The target was a eukaryotic BolA-like protein, or possibly one domain of it.

Target sequence: MHAALAARLDAVHVKVTDVSGGCGSMFDIEVASEQFEGQSRVKQHRMVNEILKEEIKSMHGLTIRTMTPTQFANKA

Starting nanobody, numbered sequentially along the chain: QVQLQESGGGLVQAGESLRLSCAASGGTSGIGLMGWFRQAPGKEREFVASIVVRRGRTYAMDFVKGRFTISRDNSKNTLYLQMNSLKPEDTAVYYCAAVSIDIDYEYGESQIYWGQGTQVTVSS

Folding the sequences together gives this model.
């Protein structure tokens, strides 16, 4: 997941956390990319879901936070 | 892995200019985002400006917009901050930061590296 998000979104930041205690069924995902500039939150999440569409089939839960590079820099 | 070294700070009068430099060395190939932060005495560190390494897109916070310009020399792995029309309120330690993605991880978080900081003091 991490490498696919980084490569396909040309991301500047990626965080993938298994929040299911190591079971691989629930994930928190944070990603920052220029490709999110000017896009709605819904479309940004759709872009992530499309990249991860096969992995999502086996998940019970998924939280996605998308941001622009500037938004991520402000959080740092 | 990544080492950042700031330079160019000093004491100047209000209205003058300074140019900060940040030389990046070590494992720099994964750096996708670089930026400048500052911390005044007794205050929290605050974001100043950033540049996306690959495409060169920049952003600066409103409190410095039009006065500070961030740029980067790809051939030297060096980040710059041109600070014009300096004010006493700009007095702070300025930090360079870089965000690196390690594509070998299946799970994990990007790494943030910080320089040691360079003091900028603006007297009235």
């Amino acid at each position: 997941m991490h490498a696919a998000l980084a490569a396909r979104l040309d991301a500047v930041h990626v965080k993938v956390t298994d929040v299911s205690g190591g079971c691989g069924s629930m994930f928190d995902i944070e990603v920052a990319s220029e490709q999110f500039e000017g896009q709605s939150r819904v479309k940004q999440h759709r872009m992530v879901n499309e990249i991860l569409k096969e992995e999502i089939k086996s998940m019970h839960g998924l939280t996605i936070r998308t941001m622009t590079p500037t938004q991520f820099a402000n959080k740092a | 892995q990544v080492q950042l070294q700031e330079s160019g700070g000093g004491l100047v009068q209000a209205g003058e200019s300074l140019r900060l430099s940040c030389a990046a060395s070590g494992g720099t190939s994964g750096i996708g985002l670089m930026g400048w932060f500052r911390q005044a005495p007794g205050k929290e560190r605050e974001f100043v400006a950033s540049i996306v390494v690959r495409r060169g897109r920049t952003y600066a916070m409103d409190f410095v917009k039009g006065r500070f310009t961030i740029s980067r020399d790809n051939s030297k792995n060096t980040l710059y901050l041109q600070m014009n029309s300096l004010k006493p309120e700009d007095t702070a330690v300025y930090y360079c930061a870089a965000v690196s993605i390690d594509i070998d991880y299946e799970y994990g978080e990007s790494q943030i590296y910080w320089g040691q900081g360079t003091q900028v003091t603006v007297s009235s």

All structures and binding outcomes here are in silico predictions rather than measurements.

The first round applied R57->Y + I101->R to the starting nanobody, the initial template. R57 in CDR2 had grazed target E34 and E37, while I101 in CDR3 had packed against target A11, V12 and H13. Predicted affinity fell sharply, and no reliable pose emerged. A charged arginine may have suited that largely nonpolar patch poorly, although neither swap was tested alone.

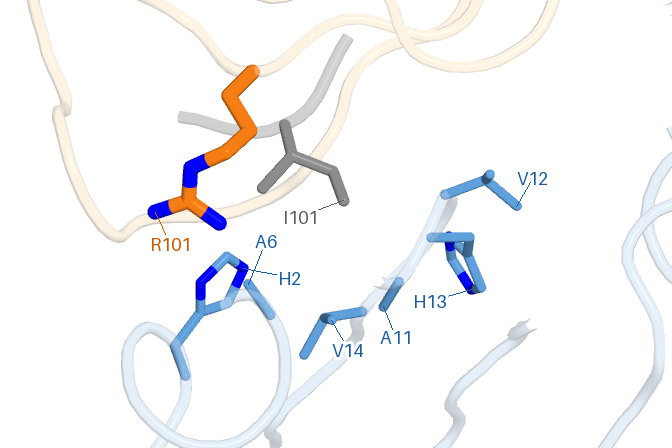
I101->R overlaid on the template's pose near target A11, V12 and H13, with the old side chain gray, the new one orange and target residues blue. The close-ups each come from a single predicted structure, whose polar contacts are dashed; the text goes by what most predictions agree on, which may be fewer bonds.

Round 2 combined Y59->N + V99->Y + G108->E. Y59 in CDR2 had rested on target T70; in CDR3, V99 had met target F72 and G108 had formed a backbone-to-backbone hydrogen bond with target V16. There was a steep fall in predicted affinity, and the binding mode became uncertain. One possibility was that the close backbone pairing at 108 left little room for a side chain.

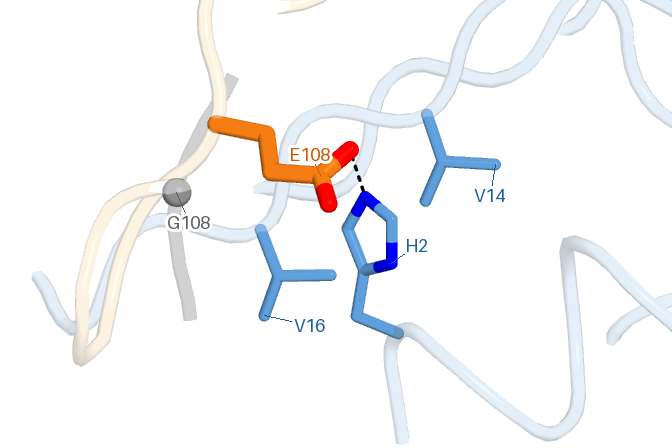
G108->E near target H2, V14 and V16.

Round 3 tested D102->S + E106->S in CDR3. D102 had brushed target H2, and E106 had hydrogen-bonded to the backbone of target M1. Predicted affinity was essentially unchanged, and the template stayed. S102 made a backbone hydrogen bond to target H2, while S106 only skimmed target H2 and V16. Either both acids were dispensable or a gain offset a loss.

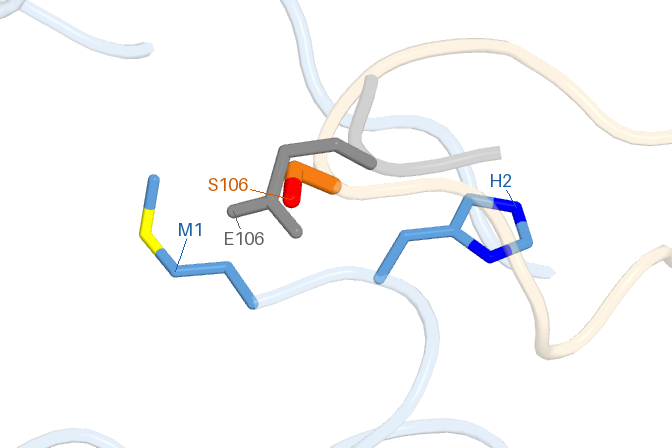
E106->S beside target M1 and H2.

In round 4, G108->Q + S110->A altered two residues lying along a target strand. G108 had paired with target V16, and S110 had hydrogen-bonded to target H13 and the V14 backbone. Predicted affinity dropped greatly, with no dependable pose. Added bulk at 108, loss of the serine hydroxyl, or both could have disrupted the pairing.

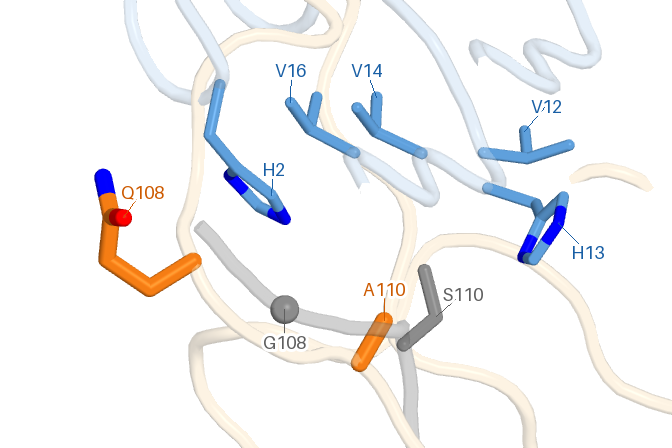
G108->Q + S110->A overlaid on the template's pose along target H13, V14 and V16.

Round 5 introduced L33->N + R57->N. L33 in CDR1 had packed against target V12 and F72, whereas R57 had lain at the fringe of target E34 and E37. A large fall in predicted affinity followed, and the complex could not be placed with confidence. Polar asparagine was probably a poor substitute for leucine against two hydrophobic side chains, though the second swap may have contributed.

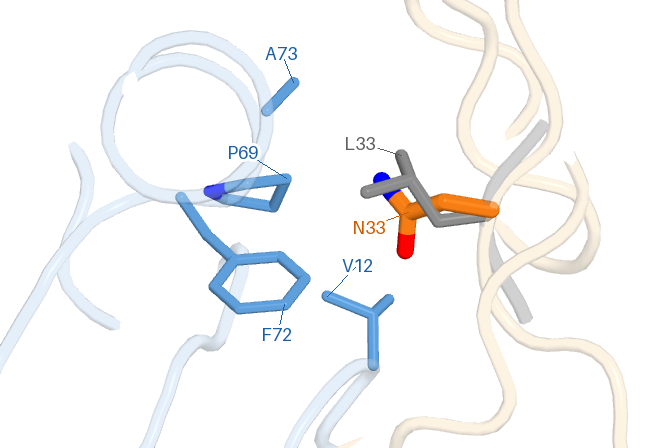
L33->N overlaid on the template's pose near target V12 and F72.

Round 6 paired R55->N + S110->T. R55 in CDR2 had formed a salt bridge with target D10 and leaned on target E34; S110 had bonded to target H13 and V14. Predicted affinity fell, leaving the pose unresolved. Threonine kept a hydroxyl, but its extra methyl may have crowded the strand, and the effect of removing the arginine could not be separated.

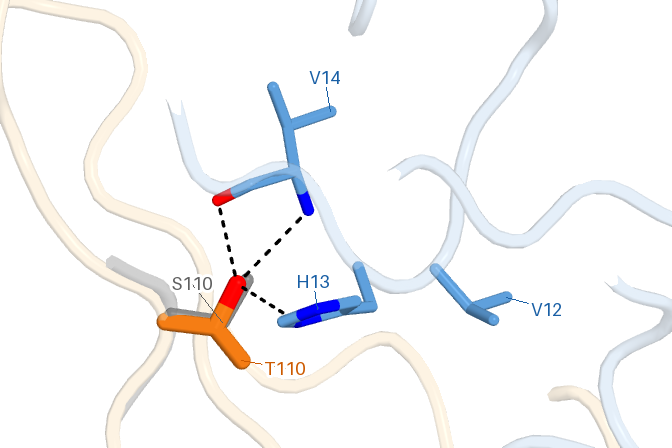
S110->T beside target V12, H13 and V14.

Round 7 comprised R54->A + R55->S + E106->S. Both CDR2 arginines had formed salt bridges with target D10, and E106 had reached the target M1 backbone. Predicted affinity declined, and no convincing pose was found. Since E106->S had been tolerated in round 3, stripping both positive charges from beside target D10 was the likelier cause.

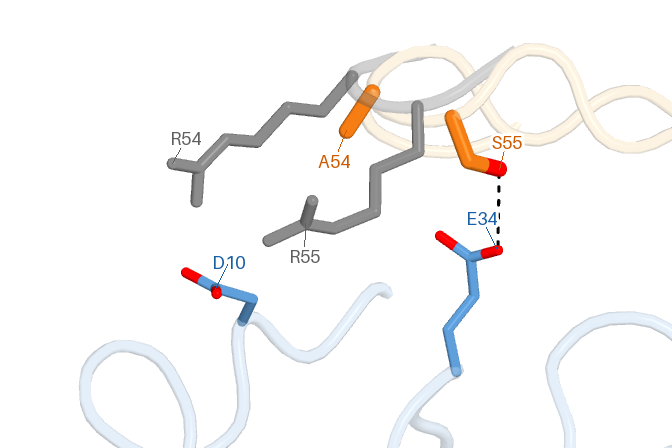
R54->A + R55->S near target D10 and E34.

The swaps in round 8 were L33->Y + G108->E, replacing the leucine against target V12 and F72 and the glycine paired with target V16. Predicted affinity fell a long way, without a trustworthy pose. Tyrosine may have been too large for the leucine's site, but G108->E, shared with round 2, could also have accounted for the result.

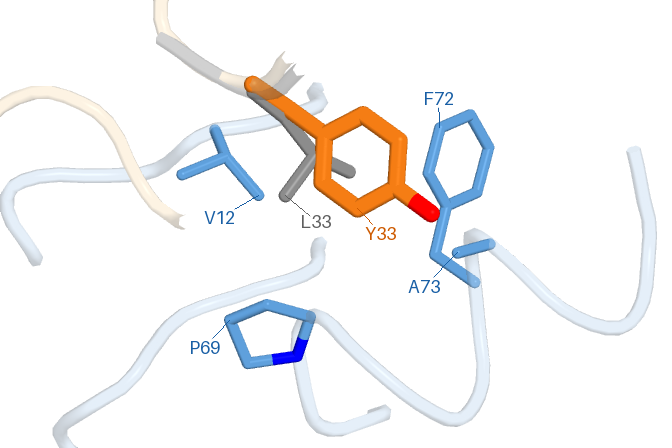
L33->Y overlaid on the template's pose near target V12, P69 and F72.

Round 9 examined Y59->E + S110->T, at residues that had contacted target T70 and target H13 and V14, respectively. Predicted affinity went down, and the pose was again uncertain. This second decline with threonine suggested a tight fit around S110, although glutamate at 59 might also have been repelled by the nearby acidic target surface.

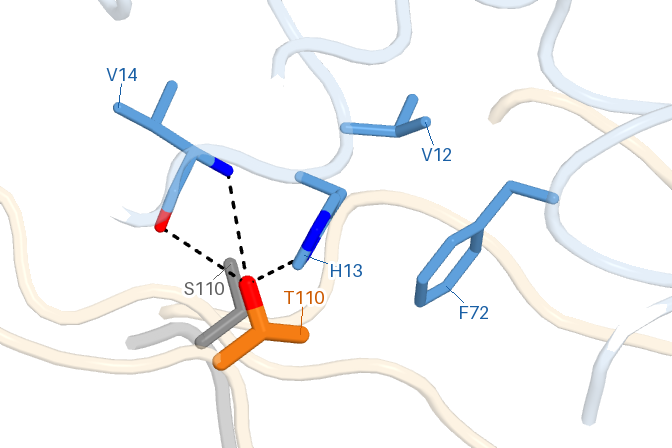
S110->T with target V12, H13, V14 and F72.

Round 10 made E106->D + Y107->E in CDR3. E106 had bonded to the target M1 backbone, and Y107 had packed against target V16 and F27. The result was a fall in predicted affinity, with no settled pose. Exchanging an aromatic ring for a carboxylate on that hydrophobic surface seemed costlier than shortening E106.

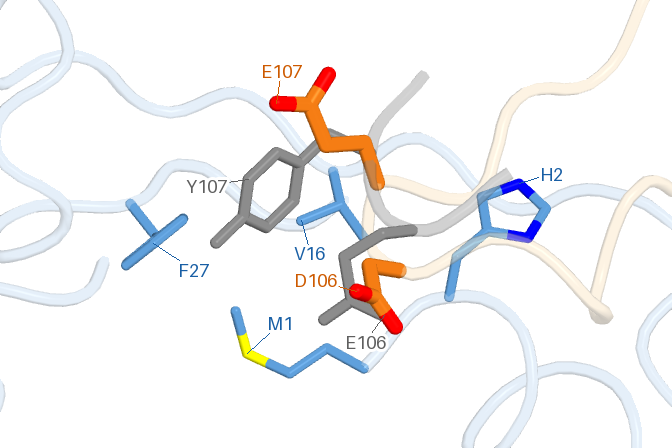
E106->D + Y107->E overlaid on the template's pose near target M1, V16 and F27.

In round 11, I103->L + Y105->I changed two CDR3 residues in loose contact with the target's first helix, I103 near A3 and A6 and Y105 near H2 and A3. Predicted affinity rose, and this variant became the template. L103 remained peripheral, but I105 packed against target H2 and the binder's I101 gained contact with target A6. The smaller residue at 105 may have let the loop settle closer to the helix.

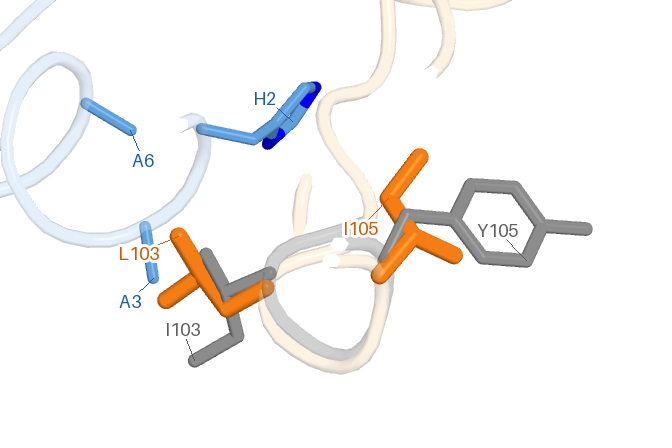
I103->L + Y105->I beside target H2, A3 and A6.

Round 12 tried R55->H + I105->Y. In the new template, R55 had formed a salt bridge with target E34, and I105 had rested on target H2. Predicted affinity fell heavily, and no credible pose remained. Restoring tyrosine presumably undid the closer helix packing, while histidine, mostly uncharged, may have been a poor partner for target E34.

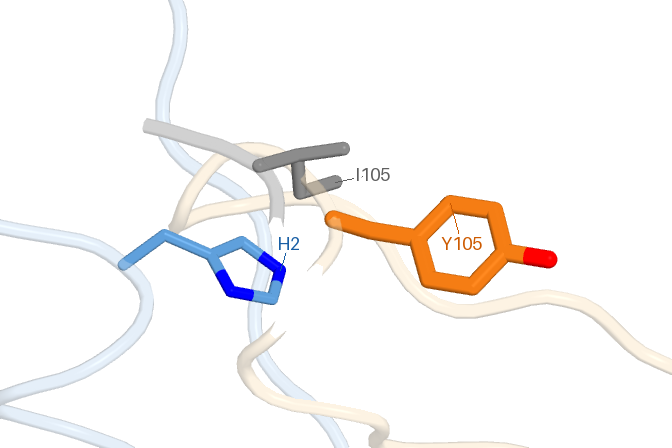
I105->Y overlaid on the template's pose beside target H2.

Round 13 brought together G32->R + R55->S. G32 in CDR1 had scarcely reached target V12, and R55 had paired with target E34. Predicted affinity rose substantially, and both swaps entered the template. R32 packed on target V12 and hydrogen-bonded to the backbones of target A6 and A11, while S55 hydrogen-bonded to target E34. The long arginine probably filled space that glycine had left empty, though its contribution was not isolated. Arginine at 55 was evidently dispensable in this setting.

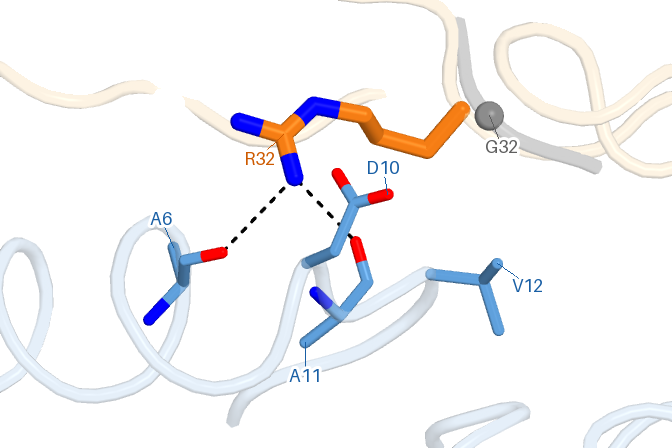
G32->R near target A6, D10, A11 and V12.

Round 14 applied I105->L + G108->E to the residues contacting target H2 and V16, respectively. Predicted affinity showed a large fall, so the template was kept. L105 only grazed target H2, and E108 made a backbone hydrogen bond to that histidine in place of the pairing with target V16. Every variant lacking G108 had now fared much worse, supporting the inference that a side chain there disturbed the strand pairing.

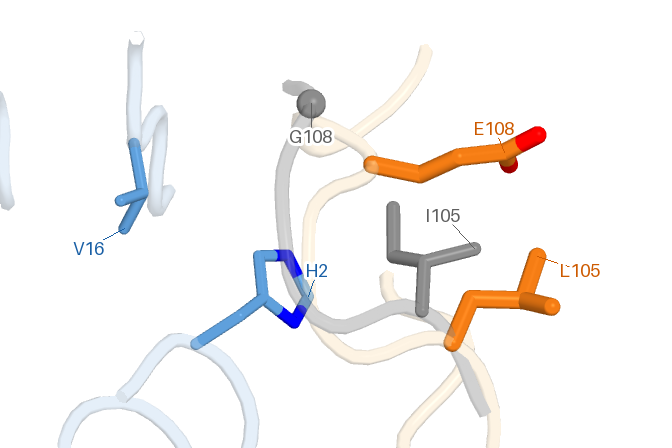
I105->L + G108->E near target H2 and V16.

Round 15 tested Y59->A + D102->S. In this template Y59 had packed on target T70 and hydrogen-bonded to target E37, while D102 had lightly touched target H2. Predicted affinity increased, and both swaps were carried forward. A59 still met target T70, and S102 made a backbone hydrogen bond to target H2. Elsewhere, binder R32 gained a salt bridge with target D10, L103 packed on target A6, and I105 paired its backbone with target A3. The ring at 59 was thus unnecessary, and the binder may have seated more closely overall.

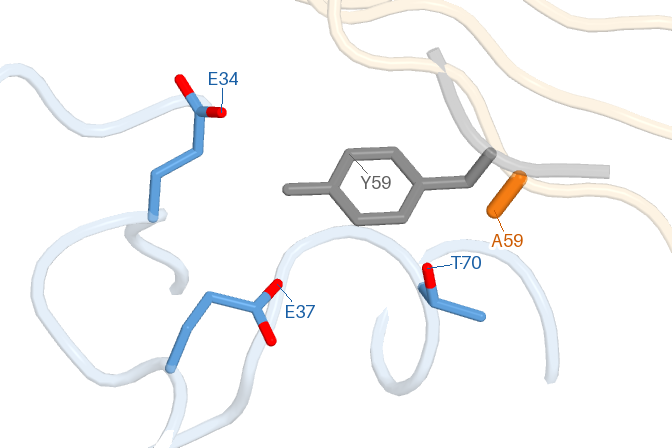
Y59->A near target E34, E37 and T70.

Round 16 combined V99->F + Q111->S + I112->A in CDR3. V99 had packed on target F72, Q111 had made no lasting contact, and I112 had brushed target F72 and A76. Predicted affinity rose, making this the template. F99 covered target F72 and A76, while S111 and A112 had no persistent target contacts. Binder L103 gained target A7 and E109 gained target H13, though S102 lost its bond to target H2. The phenyl ring probably extended the hydrophobic packing, perhaps using room freed at 112.

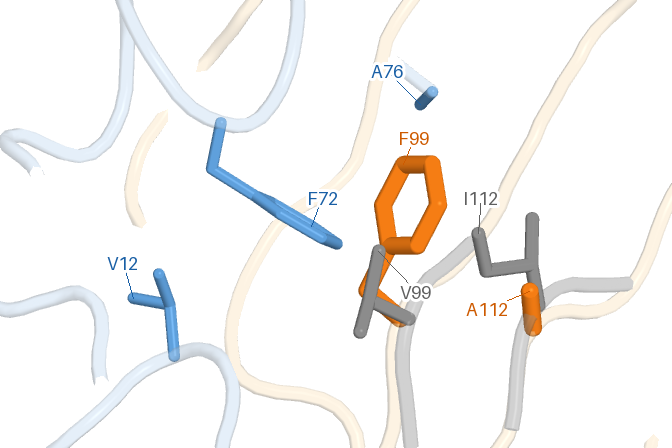
V99->F + I112->A near target V12, F72 and A76.

The round 16 design was the best overall, with a confidently modelled interface and predicted affinity far above that of the start. It carried G32->R + R55->S + Y59->A + V99->F + D102->S + I103->L + Y105->I + Q111->S + I112->A.

Final sequence: QVQLQESGGGLVQAGESLRLSCAASGGTSGIRLMGWFRQAPGKEREFVASIVVRSGRTAAMDFVKGRFTISRDNSKNTLYLQMNSLKPEDTAVYYCAAFSISLDIEYGESSAYWGQGTQVTVSS

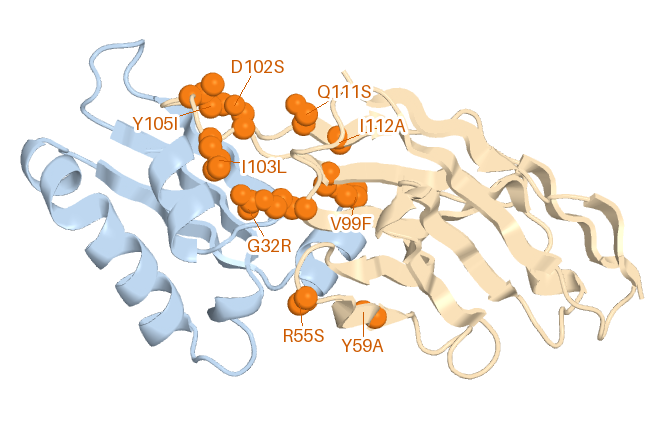
The final complex, with the target pale blue, the binder pale orange and side chains differing from the start shown as orange spheres.

For this target, the predictions favored a CDR3 paired along the target's H13 to V16 strand, with glycine at binder position 108 and serine at 110. They favored nonpolar binder side chains around it: L33 and F99 on target F72, I101 on target V12, L103 and I105 along the first helix, Y107 on target F27, and framework F37 and F47 on target A73. The acidic edge was served by binder R32 and R54 at target D10, and by S55 and R57 at target E34, while alanine sufficed at 59. With the caveat that every swap came in combination, the predictions argued against any side chain at 108, alanine or threonine at 110, charged residues at 101 or 107, asparagine or tyrosine at 33, and leaving target D10 without a positive partner.